The binder covered a mixed surface on a TlpA disulfide reductase family protein from Achromobacter, where short stretches of strand and helix meet loops bearing both nonpolar and charged side chains. All structures and binding outcomes described here were computed, and none was measured.

Target sequence: MRRLPWTCLALCAATAIASAQPRPVSRPPAGQAWDFSLPALDGGRFVRLASLEGPVLVNFWSRDCPPCVTELPRLQRFADAHPAWTVLLVSTDAPAAATEFARRHDVRLPVLRPGGNVVALMRAAGNRGGALPLTVATR

Starting antibody Fv: VH: QVQLKQSGPGLVAPSQSLSITCTVSGFELFLLHISWVRQPPGKGLEWLGVIWTAGIKYYNSALKSRLTISKDNSKSQVFLKMNSLQSEDTARYYCASLSYYPRPMDYWGQGTSVTVSA VL: DVLMTQSPLSLPVSLGDQASISCRSSQSLLDSDGDTSLEWYLQKPGQSPKLLIYKVSNRASGVPNRFSGSGSGTDFTLKISRVEAEDLGVYYCFQTLNNLGTFGGGTKLEIK

Predicted starting complex, target first:
Amino acid sequence: MRRLPWTCLALCAATAIASAQPRPVSRPPAGQAWDFSLPALDGGRFVRLASLEGPVLVNFWSRDCPPCVTELPRLQRFADAHPAWTVLLVSTDAPAAATEFARRHDVRLPVLRPGGNVVALMRAAGNRGGALPLTVATR
Amino acid sequence: QVQLKQSGPGLVAPSQSLSITCTVSGFELFLLHISWVRQPPGKGLEWLGVIWTAGIKYYNSALKSRLTISKDNSKSQVFLKMNSLQSEDTARYYCASLSYYPRPMDYWGQGTSVTVSA
Amino acid sequence: DVLMTQSPLSLPVSLGDQASISCRSSQSLLDSDGDTSLEWYLQKPGQSPKLLIYKVSNRASGVPNRFSGSGSGTDFTLKISRVEAEDLGVYYCFQTLNNLGTFGGGTKLEIK
């Protein structure tokens, strides 16, 4: 395993260990519930955001998005450094393409399939322009 | 509490296949990496392989041609299959969620004792 | 493949002694991100292994501070500052460079 463990958010000085802060980072609009139920990439179980303990970082990505590829190692380092956080990837690709990309890039984070309304989900998190990558912090 | 519970046969004839099921409870399997590790009687630990949360798999190079790791998130189960067993495959087989995502997690199954006898 | 060599194979101690266990890899475990995925496990008789140390020097939850890990590159050490009876068993180092795991051969910590 080329990498393993873990990072912090760079809200203050980025002087400690070279922990990458994923960009851009959004929060759900104040006073609005932001939730979803999406299936795992490798099938079976649906994941409900609200059922997860602790803070969650959700990243929306595509294999055709060069900045998404650049952010992936930073997300993995963040998850390594912050075990209280759950970091989820939501692919906007077809499942076979997302699976092959995950294999090629040694993706260790959990990956979810998009629902039929992933664009609406991203807009509800404040991404009105539809740009990728989008990273949403629930806290 | 996260628990990994193993089931599978304890006695296997030579050249047959081994199948072990590891059932995860108390945590979501889709958030775990599950490794398989074996230990021959009186000997050390040998890593067999891993299945990551996204379904990506890596195997011990020497055993790769005989191993298959798979999972079913809906049943919260991970499976080990090993073909063409020989006497040197006699060991205790463990499933484990080793401690590199999400941290700190260190959960081991109780182990399955497998004897390969002629 | 990365080979992991532990020494000594057996380490007899008296309670209260300091113990030091060495693990050497056949190649540097430093990855391209500057991380080193080297872990230490303790297996007590009749039990599953338990994680002590991860990423060379980080103690796992619940592990007493008398355990410390150090090292870099190819050379790694686990130290126990004052051995207690509950520390007896077999210690294994473990690495996962290039997504392929390897355990060391083990070091048995036992009473003189």

Numbering is sequential along each chain. Binder residues are marked HC (heavy chain) or LC (light chain), and unmarked residues belong to the target.

## Design 1

HC W52R/A54V/P102R scored far above the start, which had no reliable pose, and became the working design. In CDR-H2, HC Arg52 formed a salt bridge with Asp106, hydrogen-bonded to the Val107 backbone and lay against Arg108 despite their shared charge. HC Val54 packed against Leu41 and Val111, while HC Arg102 in CDR-H3 only grazed the target. The contacts suggested that CDR-H2 supplied most of the gain, although the changes were not separated.

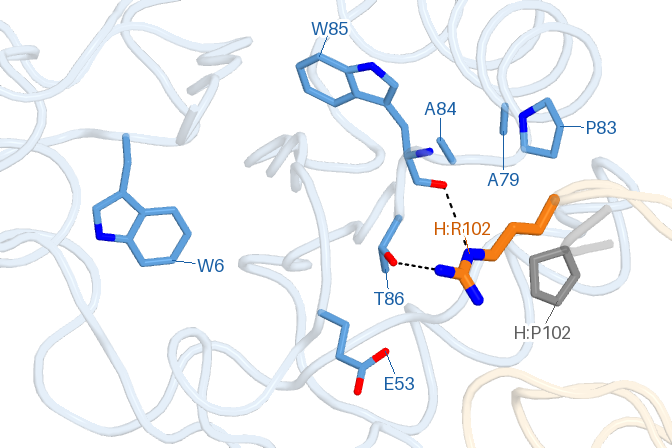
HC P102R near target Ala79, Pro83 and Trp85, with the old side chain gray, the new one orange and target residues blue. Here and below, any dashes link polar atoms that lie close in one sampled model; only those that persist from model to model count as bonds in the text.

## Design 2

HC V54A/Y58L came out far behind the working design in the prediction, with no reliable pose. Alanine probably filled less of the nonpolar site at Leu41 and Val111, but the loss of HC Tyr58, which had brushed target Arg103, may also have contributed.

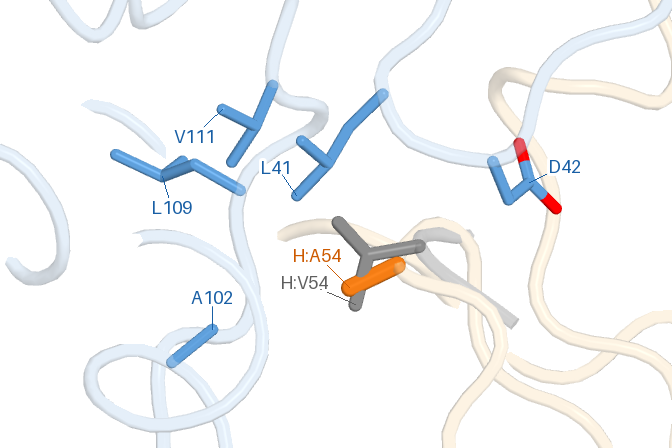
HC V54A, laid onto the earlier pose, near target Leu41 and Val111.

## Design 3

HC L31D/R52S with LC N99S was far less likely to bind, by the model, and had no dependable placement. A carboxylate replaced the CDR-H1 leucine that had rested on Thr86 and Pro110. Both partners of Asp106 were also shortened: HC Arg52 and the hydrogen-bonding LC Asn99 in CDR-L3. Any of these could have been costly.

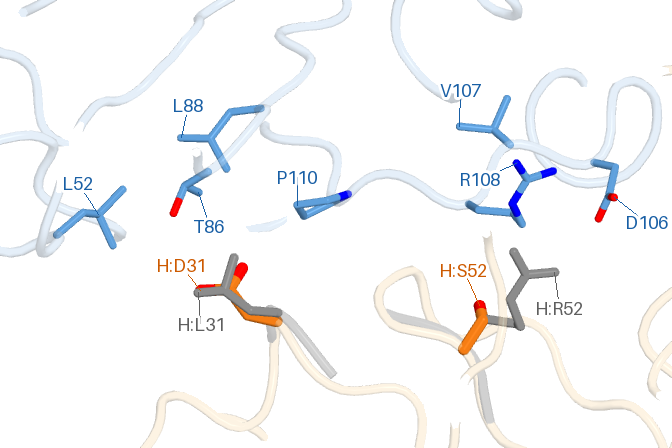
HC L31D/R52S, laid onto the earlier pose, near target Thr86, Asp106 and Pro110.

## Design 4

HC Y101H/R102P/R103K scored about level with the working design and was not retained. HC His101 kept contact with Arg108 and added a hydrogen bond to Asp80, which also gained a salt bridge from LC Lys55. HC Pro102 met Pro110, and HC Lys103 hydrogen-bonded to Thr86 and the Pro83 and Trp85 backbones. The added bonds brought no net benefit, and the arginine at HC 102 appeared dispensable in this setting.

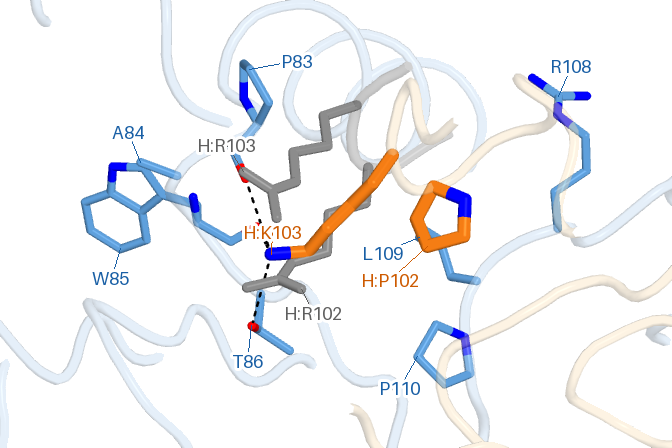
HC R102P/R103K near target Pro83, Trp85, Thr86 and Pro110.

## Design 5

HC T53S/Y58H scored below the working design. Without threonine's methyl group, HC Ser53 only skimmed Pro110 and its neighbors, and HC His58 made no lasting contact. Looser CDR-H2 packing may have outweighed a new contact between HC Phe30 and Ala40.

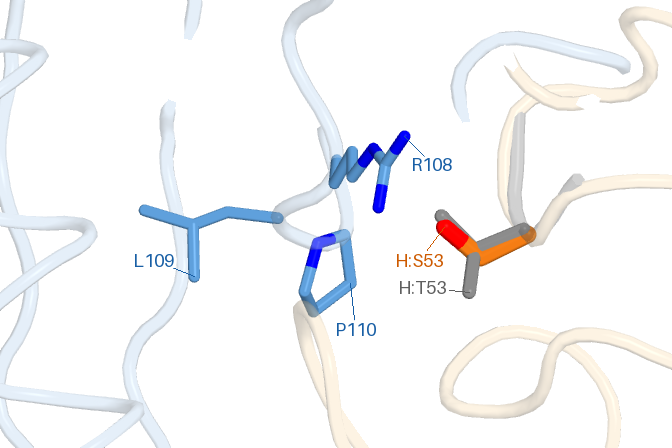
HC T53S beside target Arg108, Leu109 and Pro110.

## Design 6

HC L31V with LC D35N came out behind in the prediction. The shorter HC Val31 reached Pro110 but no longer Thr86. LC Asn35 removed a negative charge near Asp80, which should have helped, so the lost packing was the likelier cause.

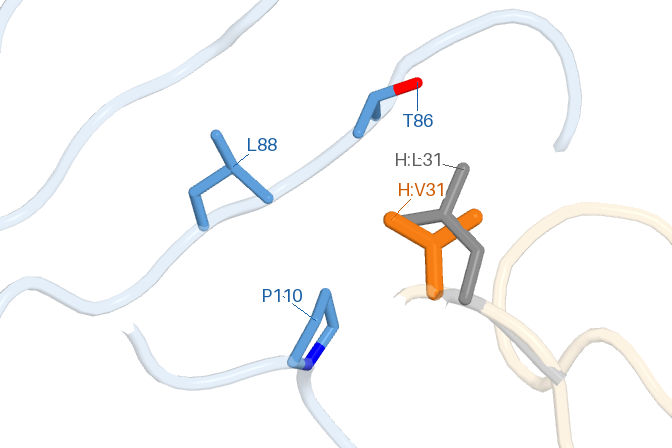
HC L31V near target Thr86, Leu88 and Pro110.

## Design 7

HC F30L/Y100K with LC N99Y fell far below the working design, and the model could not place it reliably. HC Phe30 had covered Val47, Leu52, Leu88, Pro110 and Leu112, a broad nonpolar patch that leucine might fill less well. The design also lost the asparagine bonded to Asp106 and put a charge at HC 100, previously without stable contact, so the cause remained unresolved.

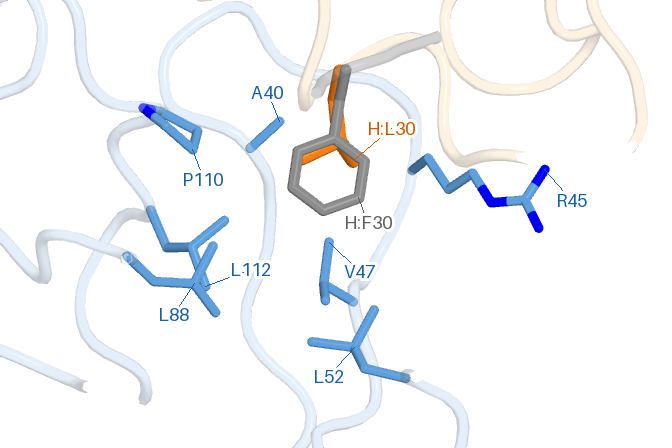
HC F30L near target Val47, Leu52, Leu88, Pro110 and Leu112.

## Design 8

HC Y58F with LC N99L was, by the model, much less likely to bind and lacked a credible pose. Both changes removed polar groups. HC Tyr58 had made only marginal contact, so the inability of LC Leu99 to hydrogen-bond to Asp106 offered the more direct explanation.

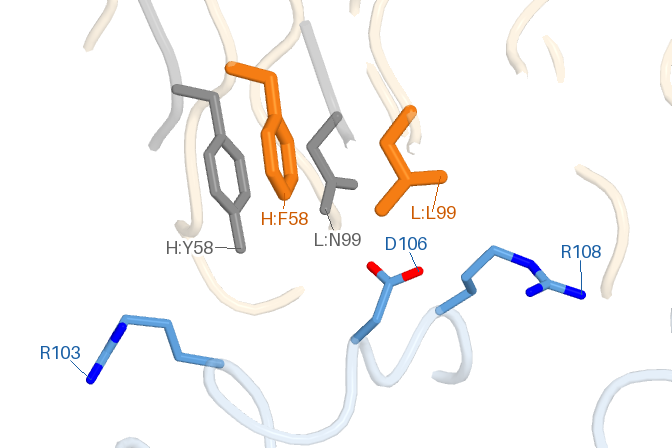
HC Y58F and LC N99L near target Arg103, Asp106 and Arg108.

## Design 9

HC T53A/I56M/Y101R came out far behind in the prediction, without a settled pose. It altered the CDR-H2 residues that had packed against Pro110 (HC Thr53) and against target Ala102 and Arg103 (HC Ile56). It also placed a positive charge where HC Tyr101 had touched Arg108, so poorer packing and repulsion were both plausible.

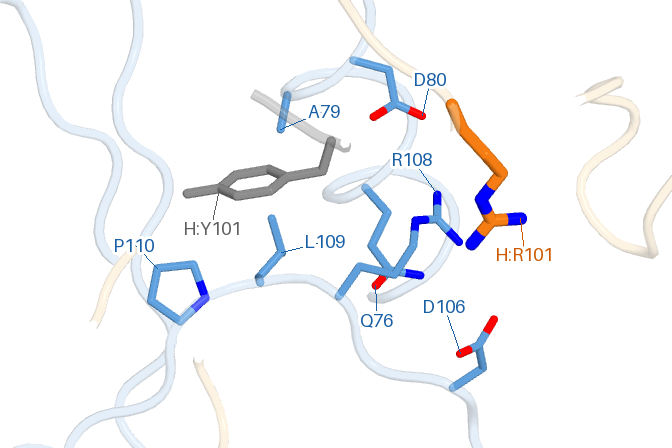
HC Y101R, laid onto the earlier pose, near target Asp80 and Arg108.

## Design 10

HC Y58Q/R103K with LC K55T scored far below the working design and gave no trustworthy pose. The original residues had made modest contacts with target Arg103, Pro83 and Asp80, respectively, which did not explain so large a loss. HC R103K had been tolerated in design 4, casting more suspicion on the other changes.

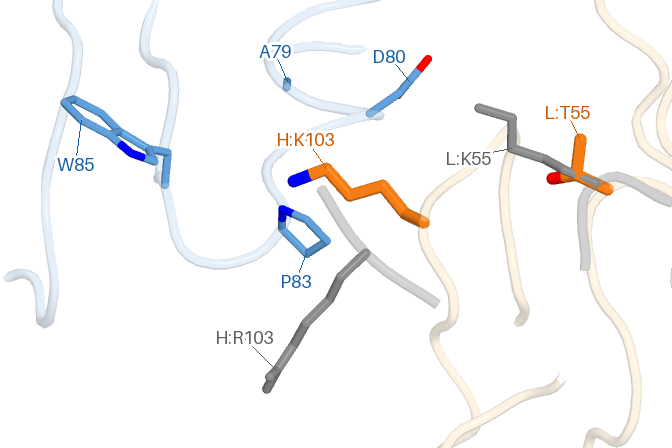
HC R103K and LC K55T near target Asp80, Pro83 and Trp85.

## Design 11

HC E28P with LC S37Y was more likely to bind, by the model, and became the working design. HC Pro28 gave up a salt bridge with Arg45, and neither new residue contacted the target consistently. Elsewhere, HC Tyr101 gained packing against Gln76 and Asp80, and HC Arg103 hydrogen-bonded to the Asp80 backbone. The benefit may have come indirectly, through loop shape.

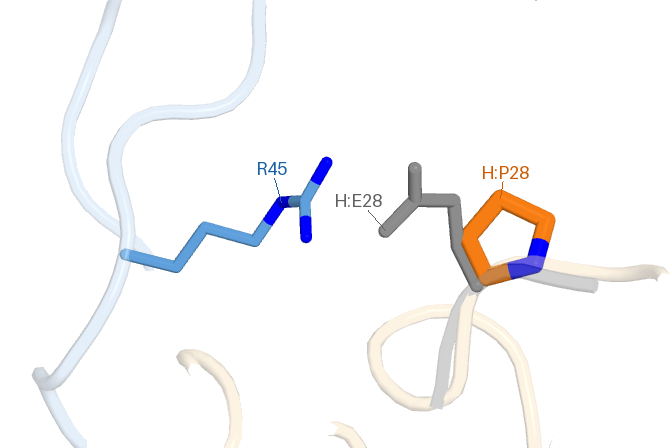
HC E28P near target Arg45.

## Design 12

HC L98A/Y101S came out ahead in the prediction and was carried forward as the working design. HC 98 made no stable contact before or after, while HC Ser101 traded the tyrosine's contacts with Gln76, Asp80 and Arg108 for one with Ala79. HC Arg103 lost its backbone hydrogen bond, but HC Phe30 gained contact with Leu52, and LC Asp35 no longer lay near Asp80. Smaller side chains may have let CDR-H3 settle more favorably.

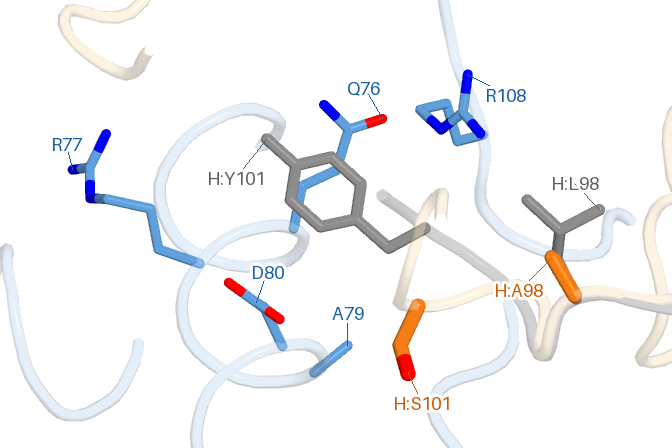
HC L98A/Y101S near target Gln76, Ala79, Asp80 and Arg108.

## Design 13

HC R52W/K57T with LC D33N scored below the working design. HC Trp52 lay against Asp106, Val107 and Arg108 but could not form the salt bridge, the most likely reason for the decline. HC Thr57 only brushed target Arg103, and LC 33 remained without steady contact.

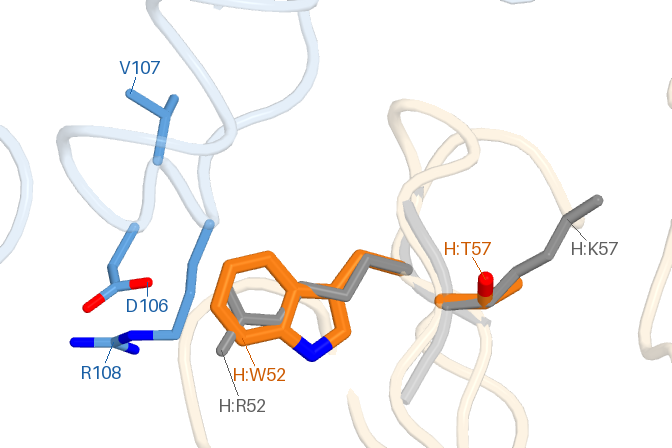
HC R52W/K57T near target Asp106, Val107 and Arg108.

## Design 14

HC S99L/P104G with LC D33N came out about even in the prediction and was not adopted. None of these positions engaged the target steadily, although HC Phe30 shifted from Leu52 to Leu88 and Leu112. This also suggested that LC D33N had not driven the decline in design 13.

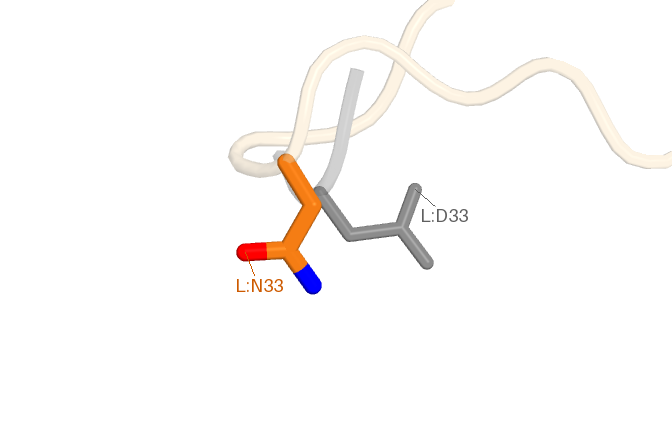
LC D33N, with no target residue close enough to be drawn.

## Design 15

HC Y58R/S101E was far less likely to bind, by the model, and had no reliable pose. Arginine replaced a tyrosine that lightly touched target Arg103 and Asp106, and glutamate replaced the small serine against Ala79. Either might have been repelled, by target Arg103 and Asp80, respectively.

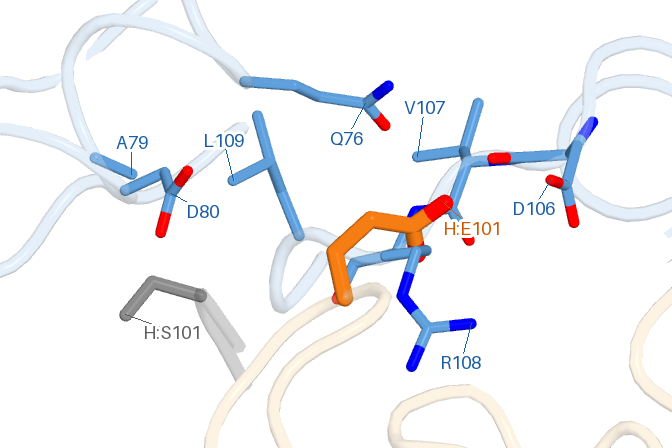
HC S101E, laid onto the earlier pose, near target Ala79, Asp80 and Arg108.

## Design 16

HC R103W with LC N99G scored far below the working design. HC Trp103 removed a like-charge pairing with Arg108, packed against it and Gln76, and hydrogen-bonded to Asp80. LC Gly99 lost the bond to Asp106, although HC Tyr58 formed one. The HC Ser74 bond to Gly44 and HC Tyr100 packing against Ala79 also disappeared. As in every design that replaced LC Asn99, the loss was large, but that change was never isolated.

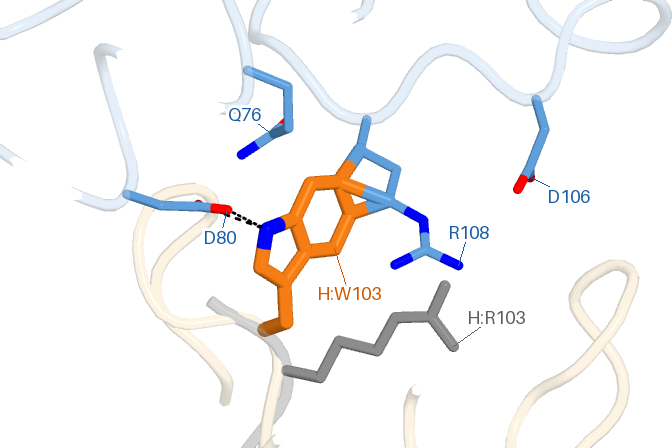
HC R103W near target Gln76, Asp80 and Arg108.

## Final design and target preferences

Design 12 was the best overall, scoring far above the start with a confidently predicted interface. It carried HC E28P/W52R/A54V/L98A/Y101S/P102R and LC S37Y.

Final sequence: VH: QVQLKQSGPGLVAPSQSLSITCTVSGFPLFLLHISWVRQPPGKGLEWLGVIRTVGIKYYNSALKSRLTISKDNSKSQVFLKMNSLQSEDTARYYCASASYSRRPMDYWGQGTSVTVSA VL: DVLMTQSPLSLPVSLGDQASISCRSSQSLLDSDGDTYLEWYLQKPGQSPKLLIYKVSNRASGVPNRFSGSGSGTDFTLKISRVEAEDLGVYYCFQTLNNLGTFGGGTKLEIK

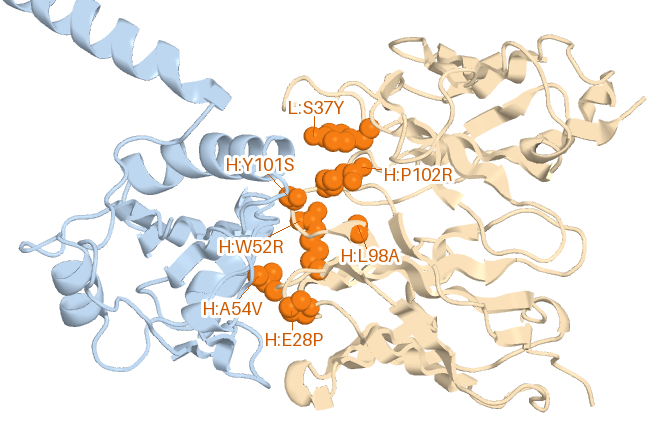
The whole final complex, with the target pale blue, the binder pale orange and side chains that differ from the start shown as orange spheres.

The predictions favored nonpolar coverage around Pro110, with an aromatic at HC 30, leucine at HC 31 and threonine at HC 53, flanked by HC Val54 against Leu41 and Val111 and HC Ile56 against target Ala102 and Arg103. At Asp106, they favored a positive partner, HC Arg52, together with a hydrogen-bonding amide, LC Asn99.

In the final model, HC Tyr100 also packed against Ala79, Leu109 and Pro110 and bonded to the Trp85 and Val87 backbones. Framework HC Lys71, HC Asn73 and HC Ser74 held the loop from Asp42 to Arg45, and LC Lys55 paired with Asp80.

The predictions argued against shrinking the nonpolar contacts, removing either Asp106 partner, placing arginine or glutamate at HC 101, or replacing HC Tyr58 despite its light contact. Because every design combined changes, these preferences remained inferences about individual residues.